Side-chain preferences of a nanobody designed against a bacterial HEPN domain-containing protein

The target, a bacterial HEPN domain-containing protein, has the sequence MPMEMTLYEAFLCDPDTRLIRPAQDDTPSIDFKFDGGWRECRIWEGYFDASLILIRKALEEEPRGHNLIFPALFNLRHALEVALKWHIGHAGGVVPKHVGHNLDILISALRQTAYDLDDETTYISDSMLNCISELSLIDPRSVTFRYSTEANGSPIRISPQRWDLLRLYFMVDTLSLWFDGLSDQIDRTWLEQ

The starting nanobody, numbered sequentially rather than by an antibody scheme, is QVKLQESGGGLVQPGESLTLSCAVSVRDAIIVALGWYRQAPGKQREMVASIFSRGLTYYLDSVKGRFTVSRDNTKNTVKLQMNSLKPEDTAIYYCNADLILDLPLQDYWGQGTQVTVSS

Co-folded model of the target and the binder:
Amino acid sequence: MPMEMTLYEAFLCDPDTRLIRPAQDDTPSIDFKFDGGWRECRIWEGYFDASLILIRKALEEEPRGHNLIFPALFNLRHALEVALKWHIGHAGGVVPKHVGHNLDILISALRQTAYDLDDETTYISDSMLNCISELSLIDPRSVTFRYSTEANGSPIRISPQRWDLLRLYFMVDTLSLWFDGLSDQIDRTWLEQ
Amino acid sequence: QVKLQESGGGLVQPGESLTLSCAVSVRDAIIVALGWYRQAPGKQREMVASIFSRGLTYYLDSVKGRFTVSRDNTKNTVKLQMNSLKPEDTAIYYCNADLILDLPLQDYWGQGTQVTVSS
């Protein structure tokens, strides 16, 4: 009769071990049964938050924290993609068919959708969209920050080779805050028509 | 409109302390960063300390450990606690805010407050 069980014996010897257990009433839990509207808005906020948390951690733990920058940039790339798609729809547009992961297509669609809504619009920031397009040039297919090599085995190269982390944090925070306010700007434009 | 109003400068002896304060009056703006820059005679303006929207702080290396930037959310005020002041800290100190309004990111500046450290 075992006197103590290891974590291996308790969880990993059993071939029926599950990753997912439904929450008990008094345990920390996440509830996935929200309405779609609120969940969709918060998904891209979550990816921005994750990117900023990781960059901040890298700043606080230099140089040991630098391995966190690839997942930070992956989360940033995904946050931008989802935020652009959501705001195109919010402004009355349709996300282009076959967009894949192409941020420049989404940027163009957002500009056109905002122009169709109000041809004198000033809330679509050229400087913010240029920052997004800069990232699109570095990671055009959403693979640069996920893998160390191309499909053919060649190393993925990133230019410029060295990035200022404090400036990166400031710019990502600015992008996150700009998207937070963009929906309100679009709403005001609807109300003025 | 945006208004930045500084206070707390003055003349002190080396090793003494000062607290600078900046009241930020703004409507319908998202504050990305609040901070302090300084400019000594004949020198370029340099960032001394900043606090970002999510609480990350930055400090110039020469003031790290001596200066503390903080934000009072109830009064929309940024403060710079300056301890162990040295003659090389003598400068005009400017409050700076990076804001998002209806337009892209813009920065705003206070009038400046003189800090003089003399032996």

All structures here are modelled, and every effect on binding is a prediction drawn from them rather than a measurement.

The first step mutates serine 53 to isoleucine in the binder's CDR2, and the variant's engagement with the target likely fades sharply. In the starting design, which serves as the baseline, Ser53 hydrogen-bonds to the target's Asp173. The variant cannot be placed on the target with confidence, perhaps because a bulky, branched hydrocarbon fits poorly at this polar spot. Serine stays.

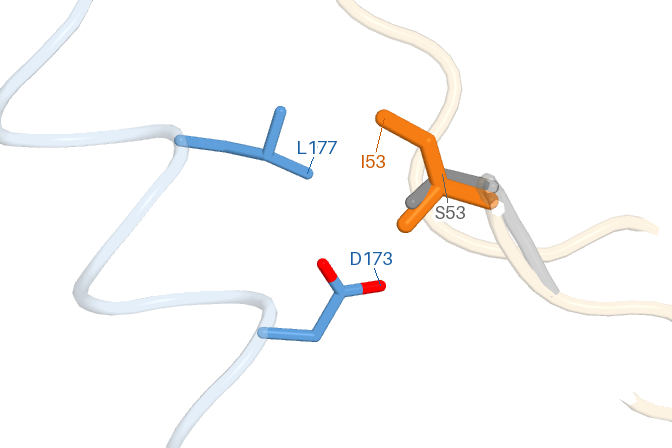
Serine 53 to isoleucine, overlaid on the earlier pose near Asp173 and Leu177, with the old side chain gray, the new one orange and target residues blue. Each close-up shows one of several predicted models, with close polar atoms joined by dashes; some don't hold up in repeat predictions, and the text doesn't count them.

When glycine 55 to tryptophan is put into the same loop, predicted affinity falls steeply. Gly55 only grazes the target's Arg56, and with tryptophan no reliable binding arrangement emerges. The loop may need glycine's backbone freedom or simply lack room for an indole ring. The baseline is unchanged.

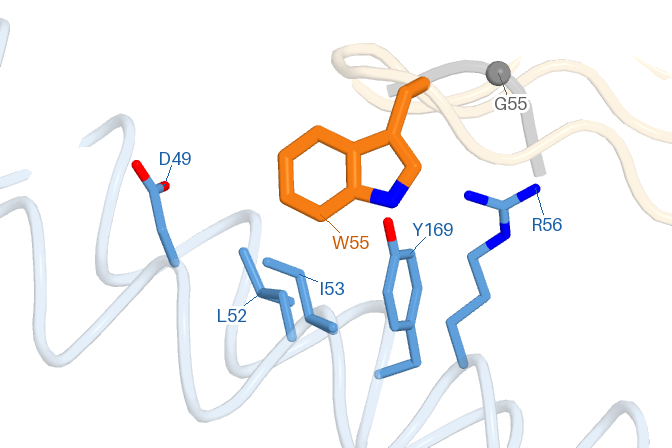
Glycine 55 to tryptophan, with the target's Asp49, Leu52, Ile53, Arg56 and Tyr169.

Given alanine 33 to tryptophan in CDR1 and leucine 56 to tryptophan in CDR2, the model expects diminished binding. Ala33 rests on the target's Phe170, and Leu56 on its Arg56 and Tyr169. The variant's placement is uncertain; crowding is plausible, but either ring could be responsible. Both mutations are dropped.

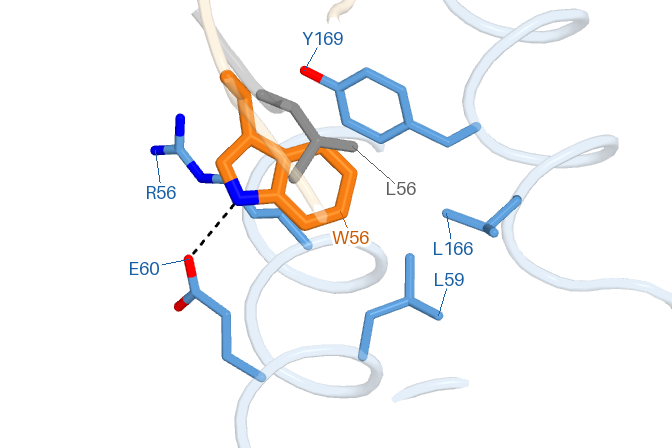
Leucine 56 to tryptophan, with the target's Arg56, Leu59, Glu60, Leu166 and Tyr169.

Introducing aspartate 98 to asparagine in CDR3 is predicted to raise binding. Both residues lie against the target's Phe170, so the contacts do not explain the gain. A neutral amide probably costs less to bury beside an aromatic ring than a carboxylate does. Asn98 enters the baseline.

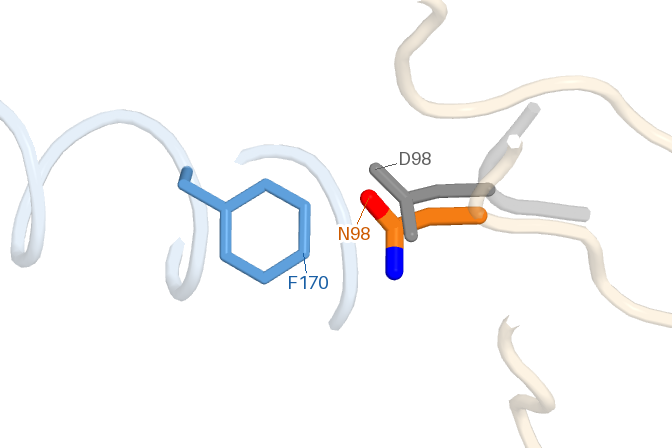
Aspartate 98 to asparagine, beside the target's Phe170.

With leucine 56 to valine and isoleucine 100 to valine, engagement likely weakens greatly. Leu56 covers the target's Arg56 and Tyr169, while Ile100, in CDR3, meets its Leu177 and Trp178. The variant has no dependable docking geometry. Each mutation removes a carbon and may leave a hydrophobic contact underfilled, though their effects cannot be separated. Neither is kept.

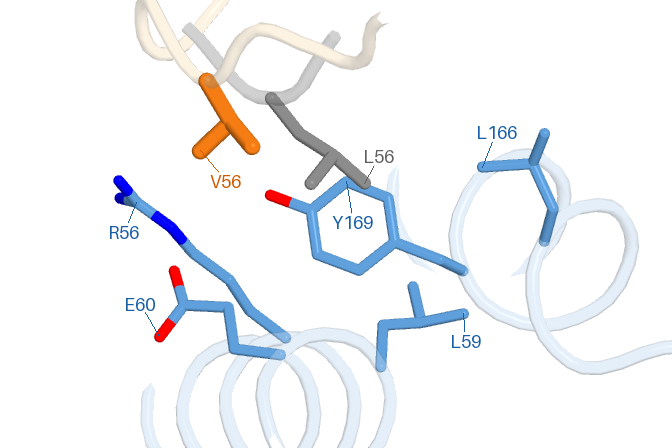
Leucine 56 to valine, with the target's Arg56, Leu59, Glu60, Leu166 and Tyr169.

When leucine 103 to tryptophan is made in CDR3, predicted affinity holds about level. Leucine touches the target's Tyr123 and Trp178; tryptophan keeps Trp178, leaves Tyr123 and reaches Ser125, Met128 and Thr174. The site seems to have room for a large ring without rewarding it, so the baseline retains leucine.

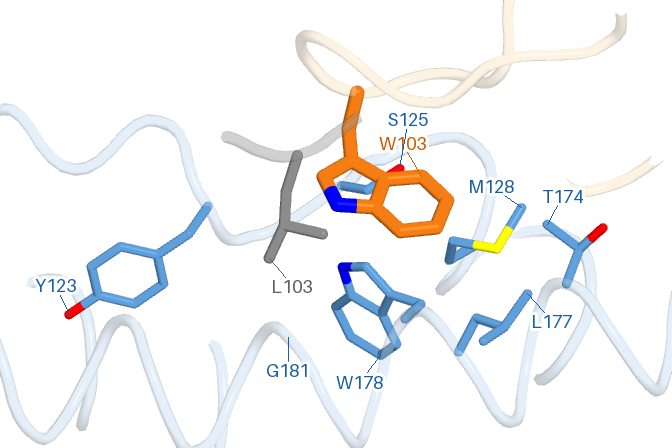
Leucine 103 to tryptophan, among target residues including Tyr123, Ser125, Met128, Thr174 and Trp178.

Given leucine 56 to phenylalanine, the model expects improved binding. The ring preserves leucine's contacts with the target's Arg56 and Tyr169 and extends to its Leu59. A flat, nonpolar face can lie along an arginine and against a tyrosine, and it probably covers this patch more fully. Phe56 is carried forward.

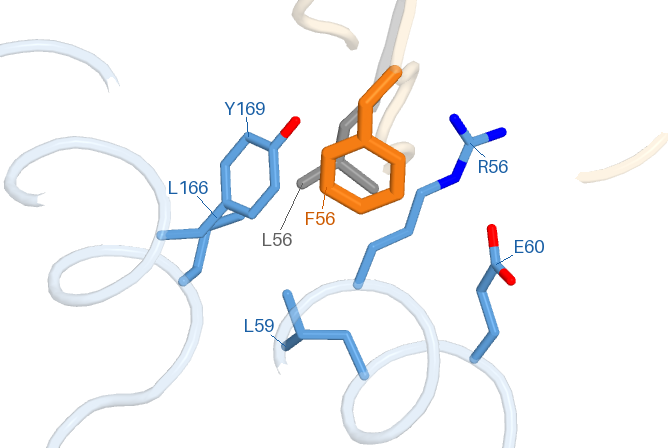
Leucine 56 to phenylalanine, with the target's Arg56, Leu59, Glu60, Leu166 and Tyr169.

Introducing phenylalanine 56 to histidine is predicted to lower binding markedly. The packing on the target's Arg56, Leu59 and Tyr169 gives way to a complex that cannot be modelled with confidence. Histidine is aromatic but smaller and more polar, which suggests that hydrophobic surface matters more here than a ring as such. Phenylalanine remains.

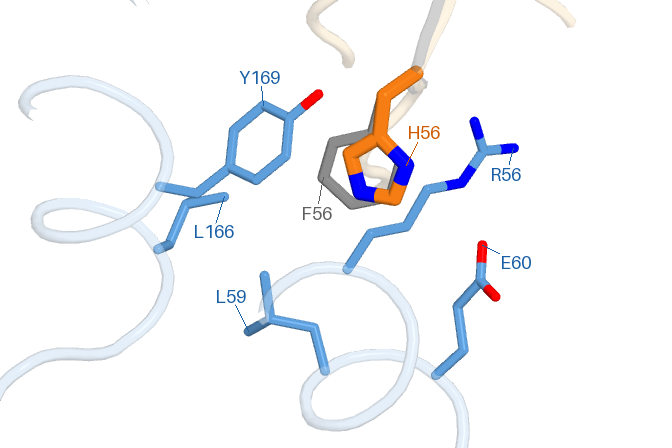
Phenylalanine 56 to histidine, overlaid on the earlier pose near the target's Arg56, Leu59 and Tyr169.

With proline 104 to isoleucine and aspartate 107 to glutamate, both in CDR3, engagement likely intensifies greatly. Neither position touches the target consistently, before or after, so direct contacts offer no explanation. Removing proline's backbone constraint might let the loop settle differently, but the credit cannot be assigned to either mutation. Both join the baseline.

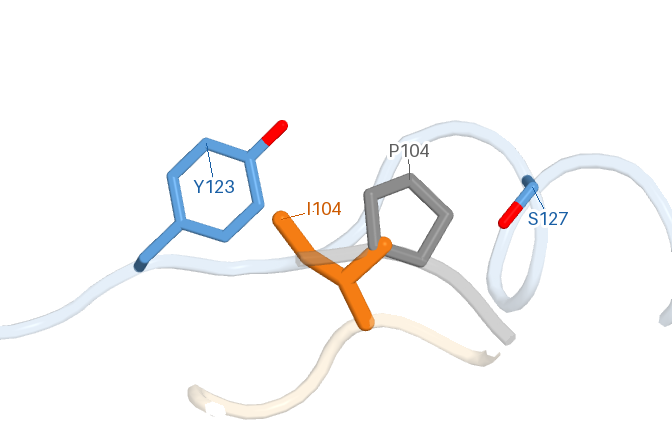
Proline 104 to isoleucine, with the target's Tyr123 and Ser127.

When isoleucine 31 to proline in CDR1 is combined with isoleucine 104 to leucine, predicted affinity stays much the same. Residue 31 brushes the target's Leu177 in either form, Leu104 gains a faint contact with its Ser125, and the binder's Val32 now packs against Asp173. Both mutated positions appear peripheral, and the pair is not adopted.

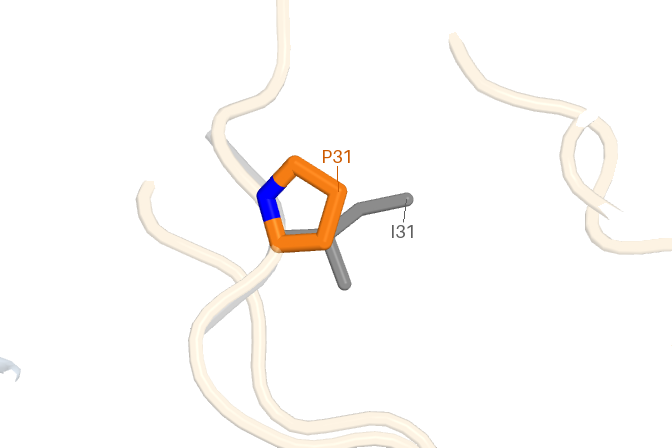
Isoleucine 31 to proline, with no target residue close enough to be drawn.

Given leucine 103 to phenylalanine, the model expects essentially unaltered binding. In the current baseline, Leu103 makes a backbone hydrogen bond to the target's Trp178 and packs against Trp178, Gly181, Leu182 and Gln185. Phenylalanine loses Leu182 but adds Tyr123 and a backbone hydrogen bond to Ser125. The binder's Ile100 and Leu105 also pick up the target's Thr174 and Met171, respectively. The extra contacts bring no evident advantage, and leucine stays.

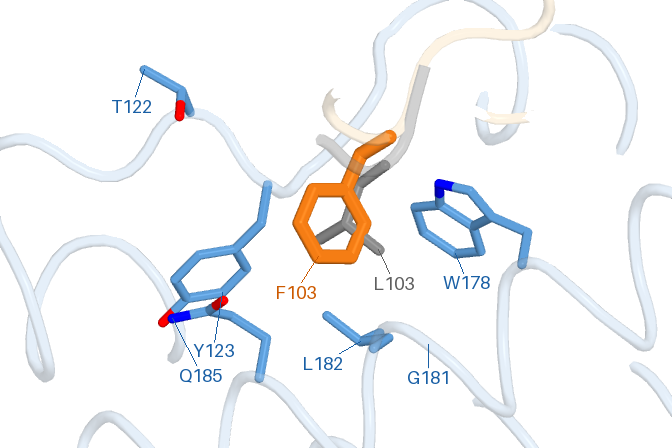
Leucine 103 to phenylalanine, among target residues including Tyr123, Trp178, Gly181, Leu182 and Gln185.

Introducing tyrosine 58 to leucine in CDR2, together with isoleucine 100 to threonine, is predicted to lower binding substantially. Tyr58 lies on the target's Leu59 and Leu166, and Ile100 on its Leu177 and Trp178; the variant finds no convincing position. Losing a broad ring or putting a hydroxyl into a nonpolar contact could each be costly. Both mutations are set aside.

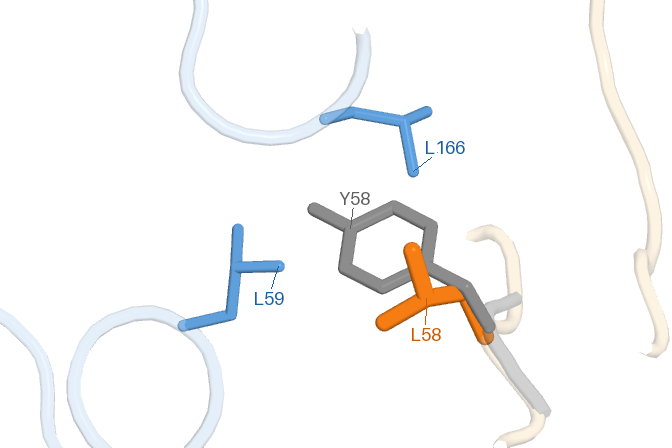
Tyrosine 58 to leucine, with the target's Leu59 and Leu166.

With isoleucine 100 to phenylalanine and leucine 103 to valine, engagement likely fades. Phe100 keeps the target's Leu177 and Trp178 and adds Thr174. Val103 touches only Tyr123 and Trp178, giving up the backbone hydrogen bond along with Gly181, Leu182 and Gln185. These losses point toward valine, although the ring at 100 may also contribute. The baseline stands.

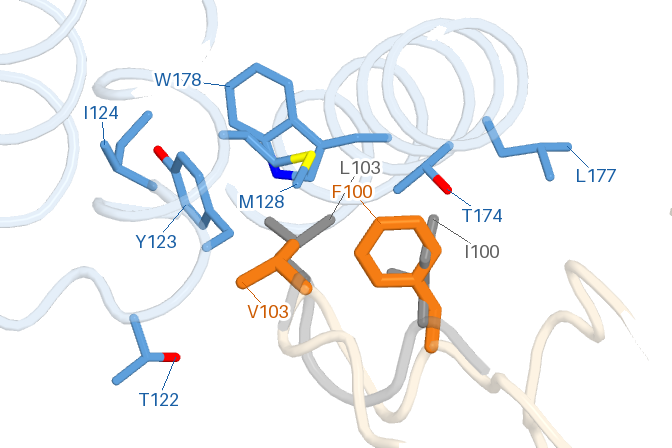
Leucine 103 to valine and isoleucine 100 to phenylalanine, among target residues including Tyr123, Thr174, Leu177 and Trp178.

When leucine 103 to isoleucine is made alone, predicted affinity falls. The backbone hydrogen bond to the target's Trp178 and the contact with Gly181 survive, and Tyr123 is gained, but packing on Trp178, Leu182 and Gln185 disappears. Since the two residues are isomers, shape is the likely cause: isoleucine, like valine, branches next to the backbone, whereas leucine, phenylalanine and tryptophan carry their bulk farther out. Leucine is retained.

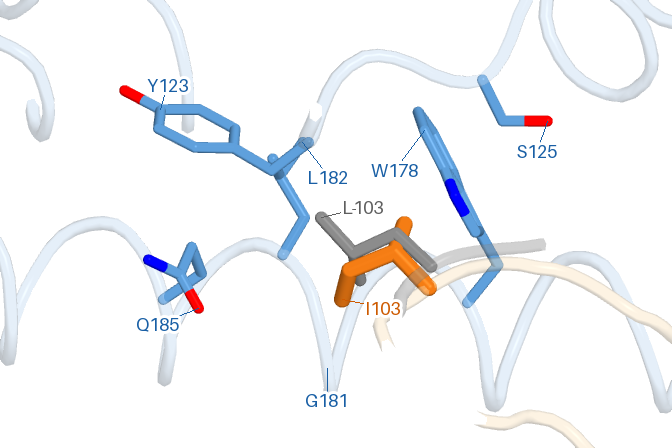
Leucine 103 to isoleucine, among target residues including Tyr123, Trp178, Gly181, Leu182 and Gln185.

Given serine 53 to aspartate, the model expects little change in binding. The hydrogen bond to the target's Asp173 is replaced by a close approach of like charges, and Asp53 touches Leu177. The contacts do not explain this tolerance, though it suggests that being compact and polar matters more here than the hydrogen bond itself. The baseline keeps serine.

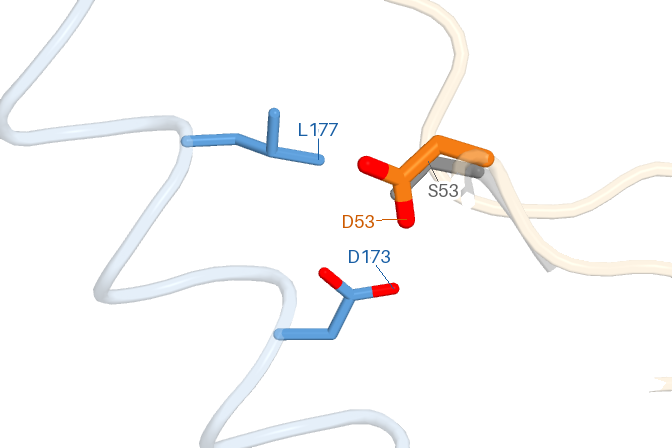
Serine 53 to aspartate, with the target's Asp173 and Leu177.

Introducing isoleucine 100 to leucine is predicted to leave binding about intact. Leucine meets the same target residues, Leu177 and Trp178, while the binder's Leu103 loses touch with Gln185. Position 100 thus seems to accept either branching pattern at this size. Isoleucine remains in place.

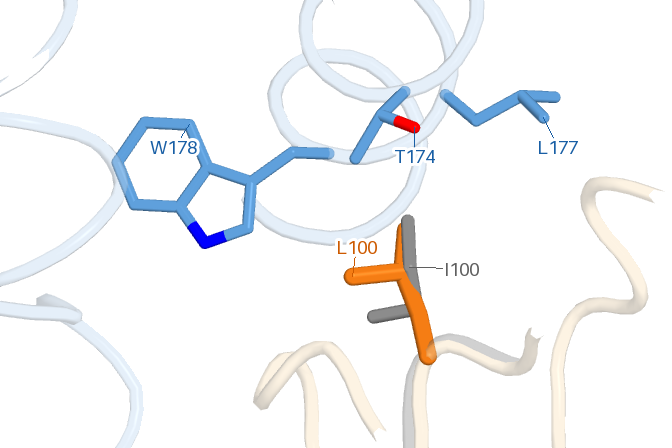
Isoleucine 100 to leucine, with the target's Thr174, Leu177 and Trp178.

With serine 53 to glycine and phenylalanine 56 to asparagine, engagement likely drops steeply. The mutations remove the hydroxyl that bonds to the target's Asp173 and the ring that now spans its Arg56, Leu59, Glu60 and Tyr169, and no trustworthy complex results. A polar residue at 56 recalls the histidine variant, but glycine may share the responsibility. Neither is carried forward.

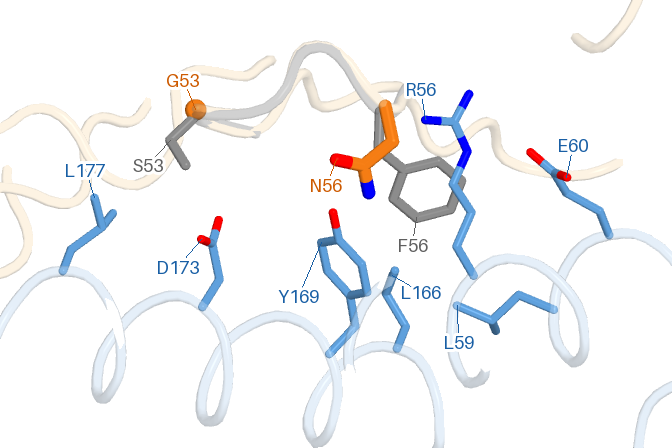
Phenylalanine 56 to asparagine and serine 53 to glycine, overlaid on the earlier pose near target residues including Arg56, Tyr169 and Asp173.

When isoleucine 100 to asparagine is put into the binder, predicted affinity falls sharply. Asn100 only skims the target's Leu177 and Trp178, and the binder's Leu103 loses its backbone hydrogen bond to Trp178. Asparagine resembles leucine in shape, so its polarity is the probable cause, and hydrophobic packing here may also steady the neighbouring part of CDR3. The mutation is discarded.

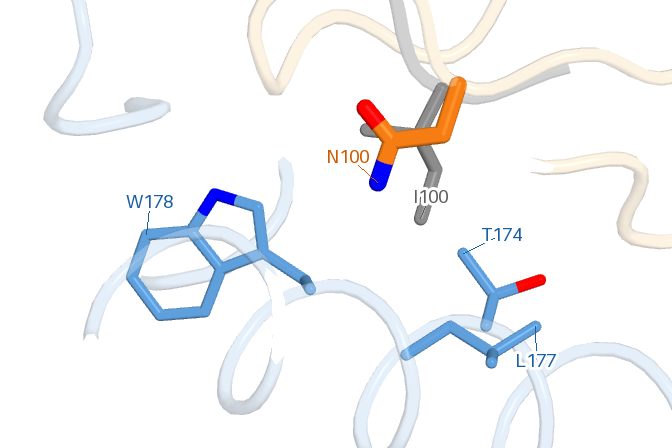
Isoleucine 100 to asparagine, with the target's Thr174, Leu177 and Trp178.

The best design overall carries leucine 56 to phenylalanine, aspartate 98 to asparagine, proline 104 to isoleucine and aspartate 107 to glutamate. It has a confidently modelled interface and is predicted to bind far better than the starting nanobody. Its sequence is QVKLQESGGGLVQPGESLTLSCAVSVRDAIIVALGWYRQAPGKQREMVASIFSRGFTYYLDSVKGRFTVSRDNTKNTVKLQMNSLKPEDTAIYYCNANLILDLILQEYWGQGTQVTVSS

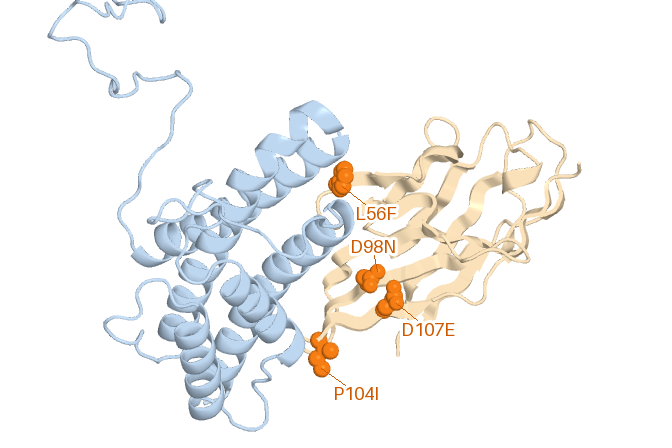
The final complex, with the target pale blue, the binder pale orange and the side chains that differ from the start as orange spheres.

The predictions favor a binder that covers a largely hydrophobic, helical face of the target. The target's Phe170 is surrounded by the binder's Val32, Ala33, Phe52, Asn98 and Leu105, and Leu177 also receives Ile30. Polar contacts come from the binder's Ser53 and Arg54, the latter forming salt bridges with the target's Asp49 and Asp173. Of these binder residues, Ile30, Val32, Phe52, Arg54 and Leu105 are never mutated, so their importance rests on the structures alone.

Among the tested binder positions, the predictions favor phenylalanine at 56, beside Tyr58, and neutral asparagine over aspartate at 98. Position 100 suits isoleucine or leucine, and 103 suits leucine or an aromatic residue against the target's Trp178. Position 53 accepts a compact polar side chain, and 55 is best left as glycine. Ile104 and Glu107 are favored as a pair despite making no lasting contact. The models disfavor polar residues at 56 and 100, isoleucine at 53, tryptophan at 55 and branching next to the backbone at 103.